# Reading an antibody interface with a peptidase inhibitor I36 protein

The target is a peptidase inhibitor family I36 protein from Agromyces: MQVRINQVLSEFPGGIQTAANEVSWGNGDVVLTIADPNSPSALSIGGCATGAHCVFSASNLTGSMMTFNSCATQSVAPLGAAVRSIANARSSVAVRAYNDLGALGSVTANSWANTSWATTKVGC

The starting antibody Fv, numbered sequentially along each chain: VH: QVQLQQSGPELVKPGVSVKISCKASGYTIRDSALYWVKQRPGQGLEWIGWIIAGYGLIKYNEKFKGKATLTADTSSSTASMQLSSLTSEDSAVYFCARREDQEESYWGQGTSVTVSS VL: DIVLTQSPASLAVSLGQRATISCRASESLYSAYEDLFNWYQQKPGQPPKLLIYRGSNLSSGIPARFSGSGSRTDFTLTINPVEADDVATYYCQQTKNEIITFGSGTKLEIK

Modelled complex:
Amino acid sequence: MQVRINQVLSEFPGGIQTAANEVSWGNGDVVLTIADPNSPSALSIGGCATGAHCVFSASNLTGSMMTFNSCATQSVAPLGAAVRSIANARSSVAVRAYNDLGALGSVTANSWANTSWATTKVGC
Amino acid sequence: QVQLQQSGPELVKPGVSVKISCKASGYTIRDSALYWVKQRPGQGLEWIGWIIAGYGLIKYNEKFKGKATLTADTSSSTASMQLSSLTSEDSAVYFCARREDQEESYWGQGTSVTVSS
Amino acid sequence: DIVLTQSPASLAVSLGQRATISCRASESLYSAYEDLFNWYQQKPGQPPKLLIYRGSNLSSGIPARFSGSGSRTDFTLTINPVEADDVATYYCQQTKNEIITFGSGTKLEIK
């Protein structure tokens, strides 16, 4: 766990470790939560905070998670794995997935989806 | 400044394999798609595939499955393409390329592969 | 598989005049609120250079005499006025569904 956190802090400057398995940028604007095999998963549909959107390293909203509190288009790189599911806990806007070749698709408000898209950024 | 530096020209016999490298600087290849394009002399552009090294994601043009194999080493910032069982149809210039947020495009200088008997 | 049909195959235009190049896609390139369509310029011995992205946006450092228009399936590159430096081959490109396809190219010459 700590080796992975230290790697994230080194590779993605400006982060602050806020828990044993958690790194925050921009005072909580973007949060990485690394999956902890020794903790019960609380992540069903509701693991993504209300008003935010989230990406996950495994399907069905499981694995490591990144939470995005603003709609700015931002990198998912700190996740360290392919995005396999996306949750949109926002009330009125779609979340869009991108890579450098273009827009890949979207997830409507108050919903989620599994995805095989090669997502590198998300925004709304 | 983003740069893509490709390996030098290859002159090879039919039936062998060749590996073309593309060294990236000015950005990380871990988190973005790097793609490969074939251009035969006097011909158009043909996409081969792309790789996102840090995510273990690769996509091939169906025409190049079994012909091309894409790899990358994030520690050396180098993407590579191996072309197998070469024929005269594989004689071409091969480019590596990258987009940045769709708005910019960066290309290697091209690697000429000549397959001759 | 998306097919891009580019026309004409070659075009000769006088300096100072307008050149128009067309590209038609076999299906709509609109996905997630944008057209996944680009134009490239390629001069002999050089890699391709991005001119236009998302159908109509100029890439950095491209002169305003290049413009892109159209949407969905029908796209047009306009060069006005044509200058000597514009002698090149022009390719359209699509990137929908994580697949890259290029048009067959249009050679522009000065007559």
């Amino acid at each position: 766990m700590q080796v992975r956190i230290n790697q994230v802090l080194s590779e993605f400057p400006g982060g602050i470790q806020t828990a044993a398995n958690e790194v925050s940028w921009g005072n909580g604007d973007v949060v990485l939560t690394i999956a902890d095999p020794n903790s019960p998963s609380a992540l069903s549909i509701g693991g993504c905070a209300t008003g935010a959107h989230c990406v996950f390293s495994a399907s069905n909203l499981t694995g490591s998670m990144m939470t995005f509190n603003s709609c700015a288009t931002q990198s998912v790189a700190p996740l360290g794995a392919a995005v396999r599911s996306i949750a949109n806990a926002r009330s009125s806007v779609a979340v869009r997935a991108y890579n450098d070749l273009g827009a890949l698709g979207s997830v409507t408000a108050n919903s989620w989806a599994n995805t095989s898209w090669a997502t590198t950024k998300v925004g709304c | 400044q983003v740069q893509l530096q490709q390996s030098g020209p290859e002159l090879v016999k039919p039936g062998v394999s060749v590996k073309i490298s593309c060294k990236a600087s000015g950005y990380t290849i871990r988190d973005s798609a790097l793609y490969w394009v074939k251009q035969r002399p006097g011909q158009g552009l043909e996409w081969i595939g792309w790789i996102i090294a840090g995510y273990g994601l690769i996509k091939y043009n169906e025409k190049f499955k079994g012909k091309a194999t894409l790899t990358a080493d994030t520690s050396s910032s180098t993407a590579s393409m191996q072309l197998s069982s070469l024929t005269s149809e594989d004689s071409a210039v091969y480019f590596c390329a990258r987009r940045e947020d769709q708005e910019e495009s960066y290309w290697g200088q091209g690697t000429s592969v000549t397959v001759s008997s | 598989d998306i097919v891009l049909t580019q026309s004409p195959a070659s075009l000769a235009v006088s300096l100072g005049q307008r050149a128009t190049i067309s590209c038609r896609a076999s299906e709509s390139l609109y996905s997630a609120y944008e057209d996944l369509f680009n134009w490239y310029q390629q001069k002999p011995g050089q890699p391709p250079k991005l001119l236009i992205y998302r159908g109509s946006n100029l890439s950095s450092g491209i002169p305003a005499r290049f413009s892109g228009s159209g949407s969905r399936t029908d796209f047009t590159l306009t060069i006005n006025p044509v200058e000597a430096d514009d002698v090149a081959t022009y390719y359209c490109q699509q990137t929908k569904n994580e697949i890259i396809t290029f048009g067959s190219g249009t050679k522009l010459e000065i007559k």

All structures and outcomes here are computed predictions, untested by experiment.

## CDR-H3 and neighbouring loops

Problem: Step 1 swaps heavy-chain D101W and light-chain E34Y. D101 forms a salt bridge with target K121 and a backbone hydrogen bond to nearby target D100; E34 hydrogen-bonds to the target A103 backbone. Is the variant predicted to hold on more tightly?

Solution: Seemingly not; its modelled grip loosens greatly. The pose shifts, W101 lies against target T73, Y98 and K121, and Y34 only grazes the target. Packing probably cannot replace the lost salt bridge and A103 bond. The starting design remains the baseline.

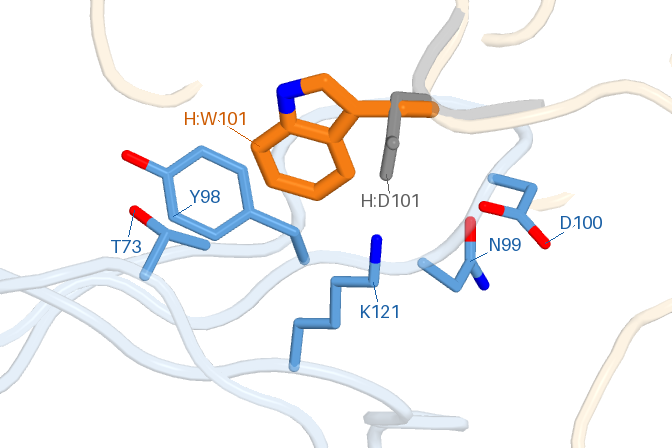
Heavy-chain D101W near target Y98, D100 and K121, with the old side chain gray, the new one orange and target residues blue. The close-ups each come from a single predicted structure, whose polar contacts are dashed; the text follows the consensus of the predictions, so the two can differ.

Problem: Step 2 pairs heavy-chain G54A with light-chain E98L. G54 brushes target G80; E98 touches target L104 and hydrogen-bonds to the A118 backbone. State whether the pair is predicted to favour binding.

Solution: Unfavourable, so the baseline stays. A54 finds no steady contact, while L98 meets target L101 and L104. Despite contacts gained elsewhere, losing the A118 bond may be costly, though G54A could share the blame.

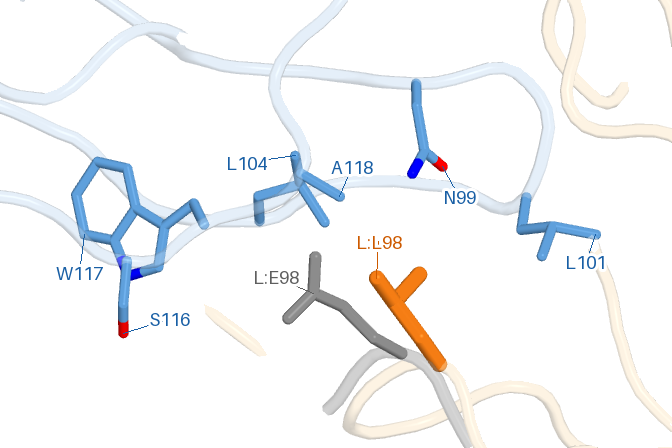
Light-chain E98L near target L101, L104 and A118.

Problem: Step 3 tries heavy-chain D101K, at the partner of target K121, and light-chain L36M, where leucine rests on target G102. Is affinity expected to increase?

Solution: No; a large decrease is expected, and neither swap is kept. M36 reaches target A103 too, but K101 retains only the backbone bond. Replacing the acid that pairs with K121 by a positive charge is the likelier cause.

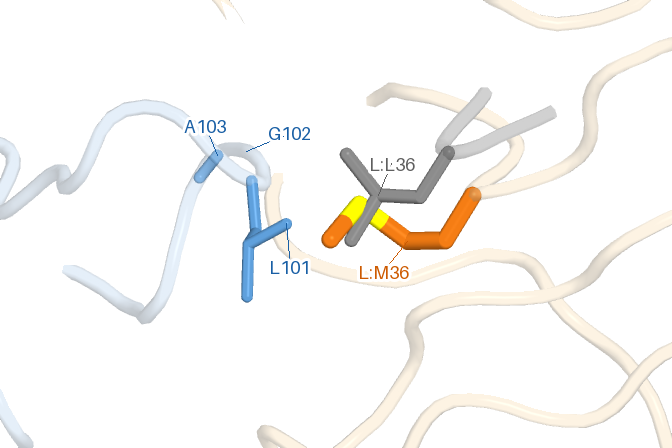
Light-chain L36M near target G102 and A103.

## CDR-H1 beside target E11

Problem: Step 4 makes heavy-chain R30K alone. R30 forms a salt bridge with target E11. Does the modelled grip tighten?

Solution: Seemingly not; it stays similar, and the baseline is unchanged. K30 keeps the bridge, suggesting that either positive side chain serves.

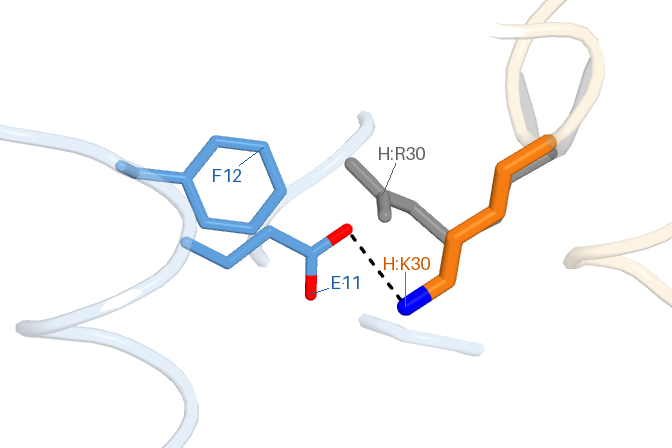
Heavy-chain R30K near target E11 and F12.

## Around the target's D100 loop

Problem: Step 5 combines heavy-chain I52V and Q102G with light-chain Y33L. I52 skims target A118 and T120. Q102 bonds backbone to backbone with target D100 and touches L101 and G102, while Y33 leans on target R96. State the predicted effect on binding.

Solution: Strongly unfavourable; all are discarded. The variant cannot be placed reliably on the target. Every side chain shrinks, and glycine may loosen CDR-H3, but the effects cannot be separated.

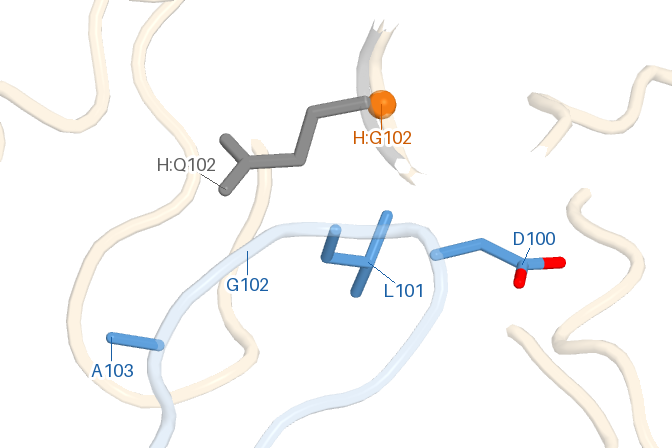
Heavy-chain Q102G near target D100, L101 and G102.

Problem: Step 6 makes only heavy-chain D101Y, replacing the aspartate that bonds to target D100 and K121. Is higher affinity expected?

Solution: No; a decrease is expected, so D101 stays. Y101 packs against target Y98, D100 and G102 but loses both bonds. They appear worth more than the new packing and relief from having two acids close together.

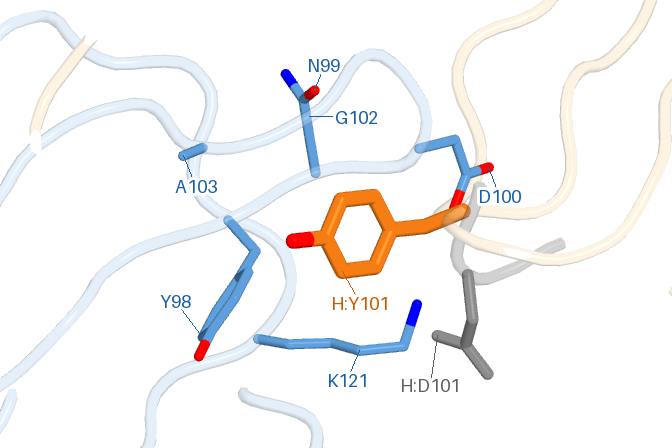
Heavy-chain D101Y near target Y98, D100 and K121.

Problem: Step 7 joins heavy-chain D101Y to light-chain E98W, replacing the acids that bond to target K121 and A118. Is a tighter hold predicted?

Solution: Seemingly not; the modelled grip is far looser, and the baseline stands. The binding position becomes uncertain. Since D101Y alone does less harm, tryptophan probably adds damage through its bulk or the lost A118 bond.

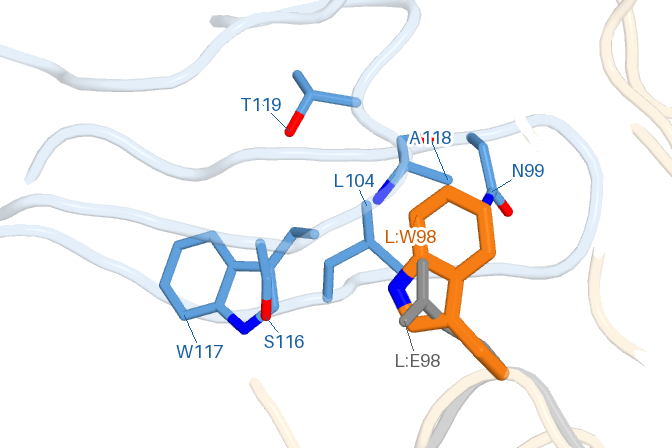
Light-chain E98W, overlaid on the baseline pose, near target L104, W117 and A118.

Problem: Step 8 makes heavy-chain I52R, Y55F and Q102G. I52 lightly touches target A118 and T120, Y55 covers target A81, A82 and T120, and Q102 meets the D100 loop. State whether these are predicted to help binding.

Solution: Strongly unfavourable; none is kept. No dependable pose emerges to explain why. Q102G is suspect, but here, as in step 5, I52 changes alongside it.

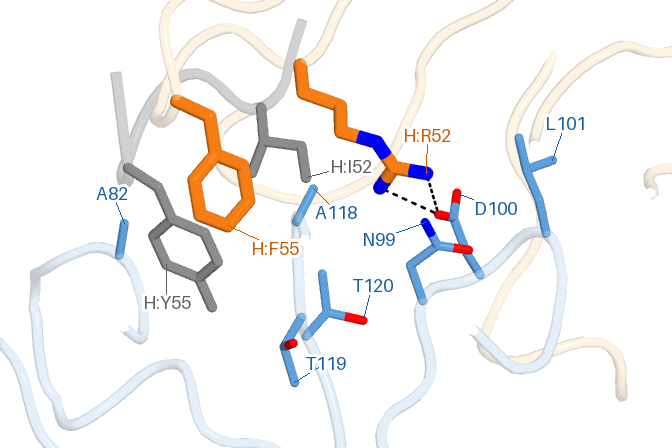
Heavy-chain Y55F and I52R near target A82, A118 and T120.

## CDR-H1 and CDR-L1

Problem: Step 9 tests heavy-chain D31Y. D31 rests against target A77. Is affinity expected to rise?

Solution: Yes, an increase is expected, and this becomes the baseline. Y31 keeps the A77 contact, packs against target E11 and F12, and hydrogen-bonds to E11. Tyrosine probably suits this mixed patch by offering both a ring and a hydrogen-bond donor while removing an acid near E11.

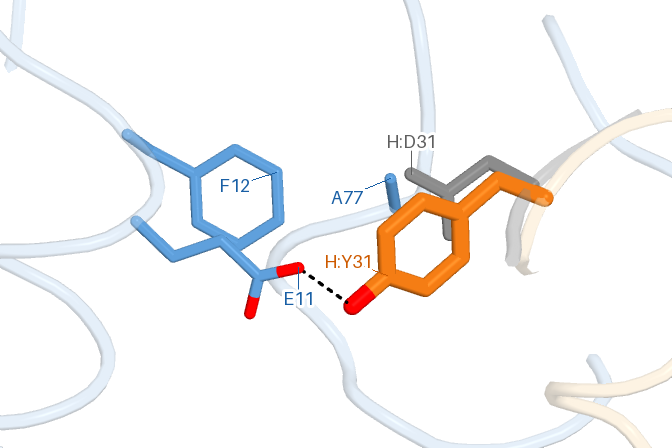
Heavy-chain D31Y near target E11, F12 and A77.

Problem: Step 10 makes light-chain S31V and A32L. S31 grazes target A103 and L104; A32 touches target R96 and G105. Does the modelled hold strengthen?

Solution: Seemingly yes, and both swaps join the baseline. V31 packs against A103, and L32 spans R96, A103 and G105. Larger nonpolar side chains likely cover this stretch better, although heavy-chain Y35 and light-chain L36 each lose a contact.

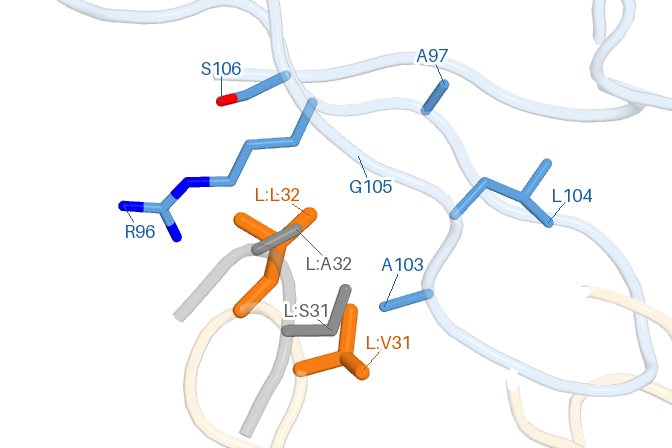
Light-chain S31V and A32L near target R96, A103 and G105.

## Charged positions in both chains

Problem: Step 11 pairs heavy-chain R99L with light-chain Y33D. R99 lies against target D100, and Y33 now only brushes target R96. State the predicted effect on binding.

Solution: It looks neutral, so neither swap is kept. D33 forms a salt bridge with R96, while L99 scarcely reaches D100. Gain and loss may cancel, or both may be small.

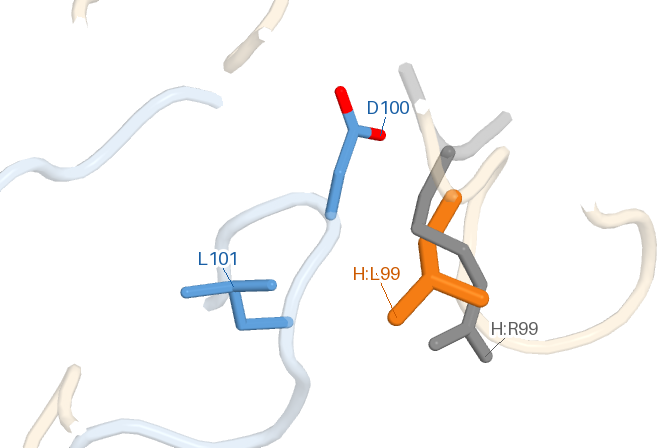
Heavy-chain R99L near target D100 and L101.

Problem: Step 12 makes heavy-chain S32N and R98Y with light-chain E98F. Both heavy-chain residues currently just skim target D100; E98 touches target L104 and W117 and bonds to A118. Is an affinity gain expected?

Solution: No; a large decrease is expected, and the baseline holds. The heavy-chain replacements remain marginal contacts. F98 packs against target N99, L104 and A118 without the hydrogen bond. That loss fits steps 2 and 7, though removing arginine near D100 may also matter.

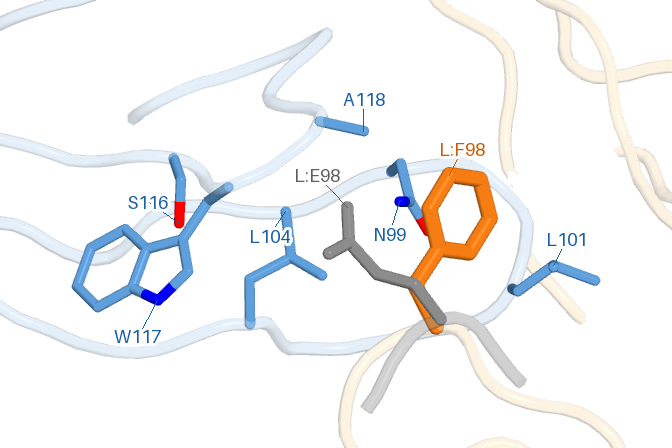
Light-chain E98F near target N99, L104 and A118.

## Along target D100 to L104

Problem: Step 13 combines heavy-chain R30K and A33L with light-chain V31L. R30 pairs with target E11, A33 has no steady contact, and V31 touches target A103. Is a firmer grip predicted?

Solution: Seemingly yes; all three enter the baseline. K30 keeps the salt bridge, L33 reaches target L101, and L31 extends to target L104. R30K looked neutral earlier, so the leucines' added hydrophobic contact is the likelier source.

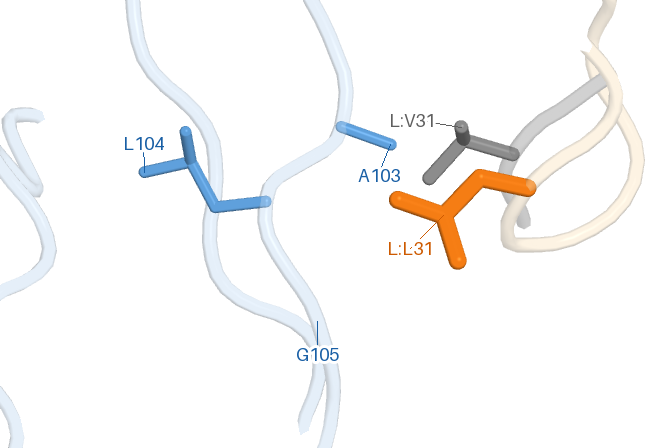
Light-chain V31L near target A103 and L104.

Problem: Step 14 tries heavy-chain R99S and light-chain L36I. R99 touches target D100, and L36 touches target G102. State whether the predicted effect is favourable or unfavourable.

Solution: Neither; it looks neutral, and the baseline stays. S99 hydrogen-bonds to the D100 backbone and I36 moves onto target A103, but heavy-chain D101 loses its backbone bond. Contacts appear to be traded without net benefit.

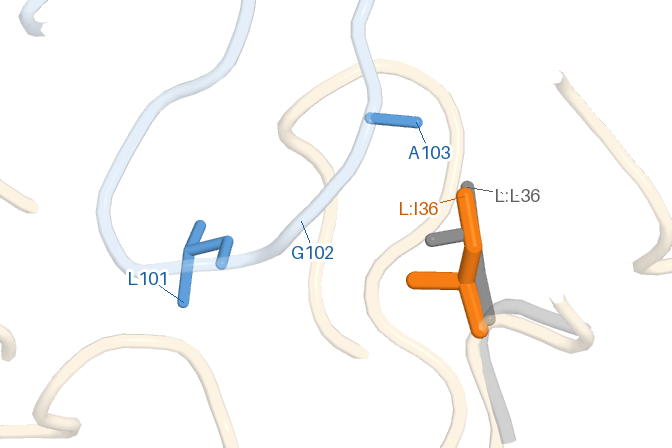
Light-chain L36I near target G102 and A103.

## What the target wants

The best design comes from step 13 and is predicted to bind far better than the start. It carries heavy-chain R30K, D31Y and A33L and light-chain S31L and A32L: VH: QVQLQQSGPELVKPGVSVKISCKASGYTIKYSLLYWVKQRPGQGLEWIGWIIAGYGLIKYNEKFKGKATLTADTSSSTASMQLSSLTSEDSAVYFCARREDQEESYWGQGTSVTVSS VL: DIVLTQSPASLAVSLGQRATISCRASESLYLLYEDLFNWYQQKPGQPPKLLIYRGSNLSSGIPARFSGSGSRTDFTLTINPVEADDVATYYCQQTKNEIITFGSGTKLEIK

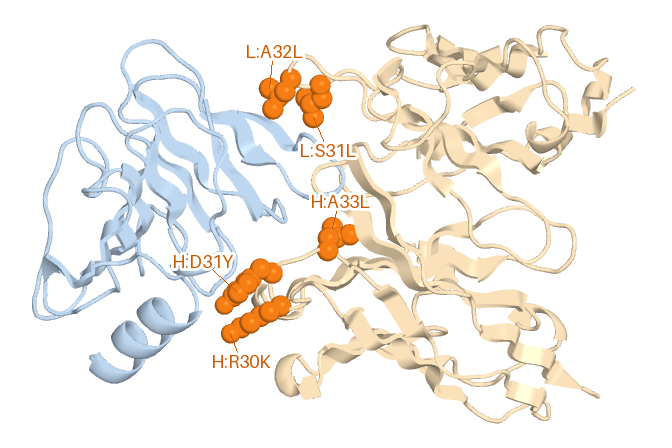
The whole final complex, with the target pale blue, the binder pale orange and side chains that differ from the start as orange spheres.

The predictions favour a retained polar core with more nonpolar coverage around it. The core comprises heavy-chain D101 paired with target K121, heavy-chain Q102 on the target D100 loop, and light-chain E34, T95 and E98 bonding to the target backbone at A103, L101 and A118. Heavy-chain W50, Y55 and L57 cover target A81, A82 and A118.

Target E11 suits lysine or arginine at heavy-chain 30 and tyrosine at 31. Leucines at heavy-chain 33 and light-chain 31 and 32 suit the target stretch from L101 to S106, while heavy-chain 99 and light-chain 36 seem more tolerant.

The predictions argue against aromatic or positive residues at heavy-chain 101. Hydrophobic replacements for light-chain E98, and changing heavy-chain I52 together with Q102G, also look best avoided, though these appear only in combinations.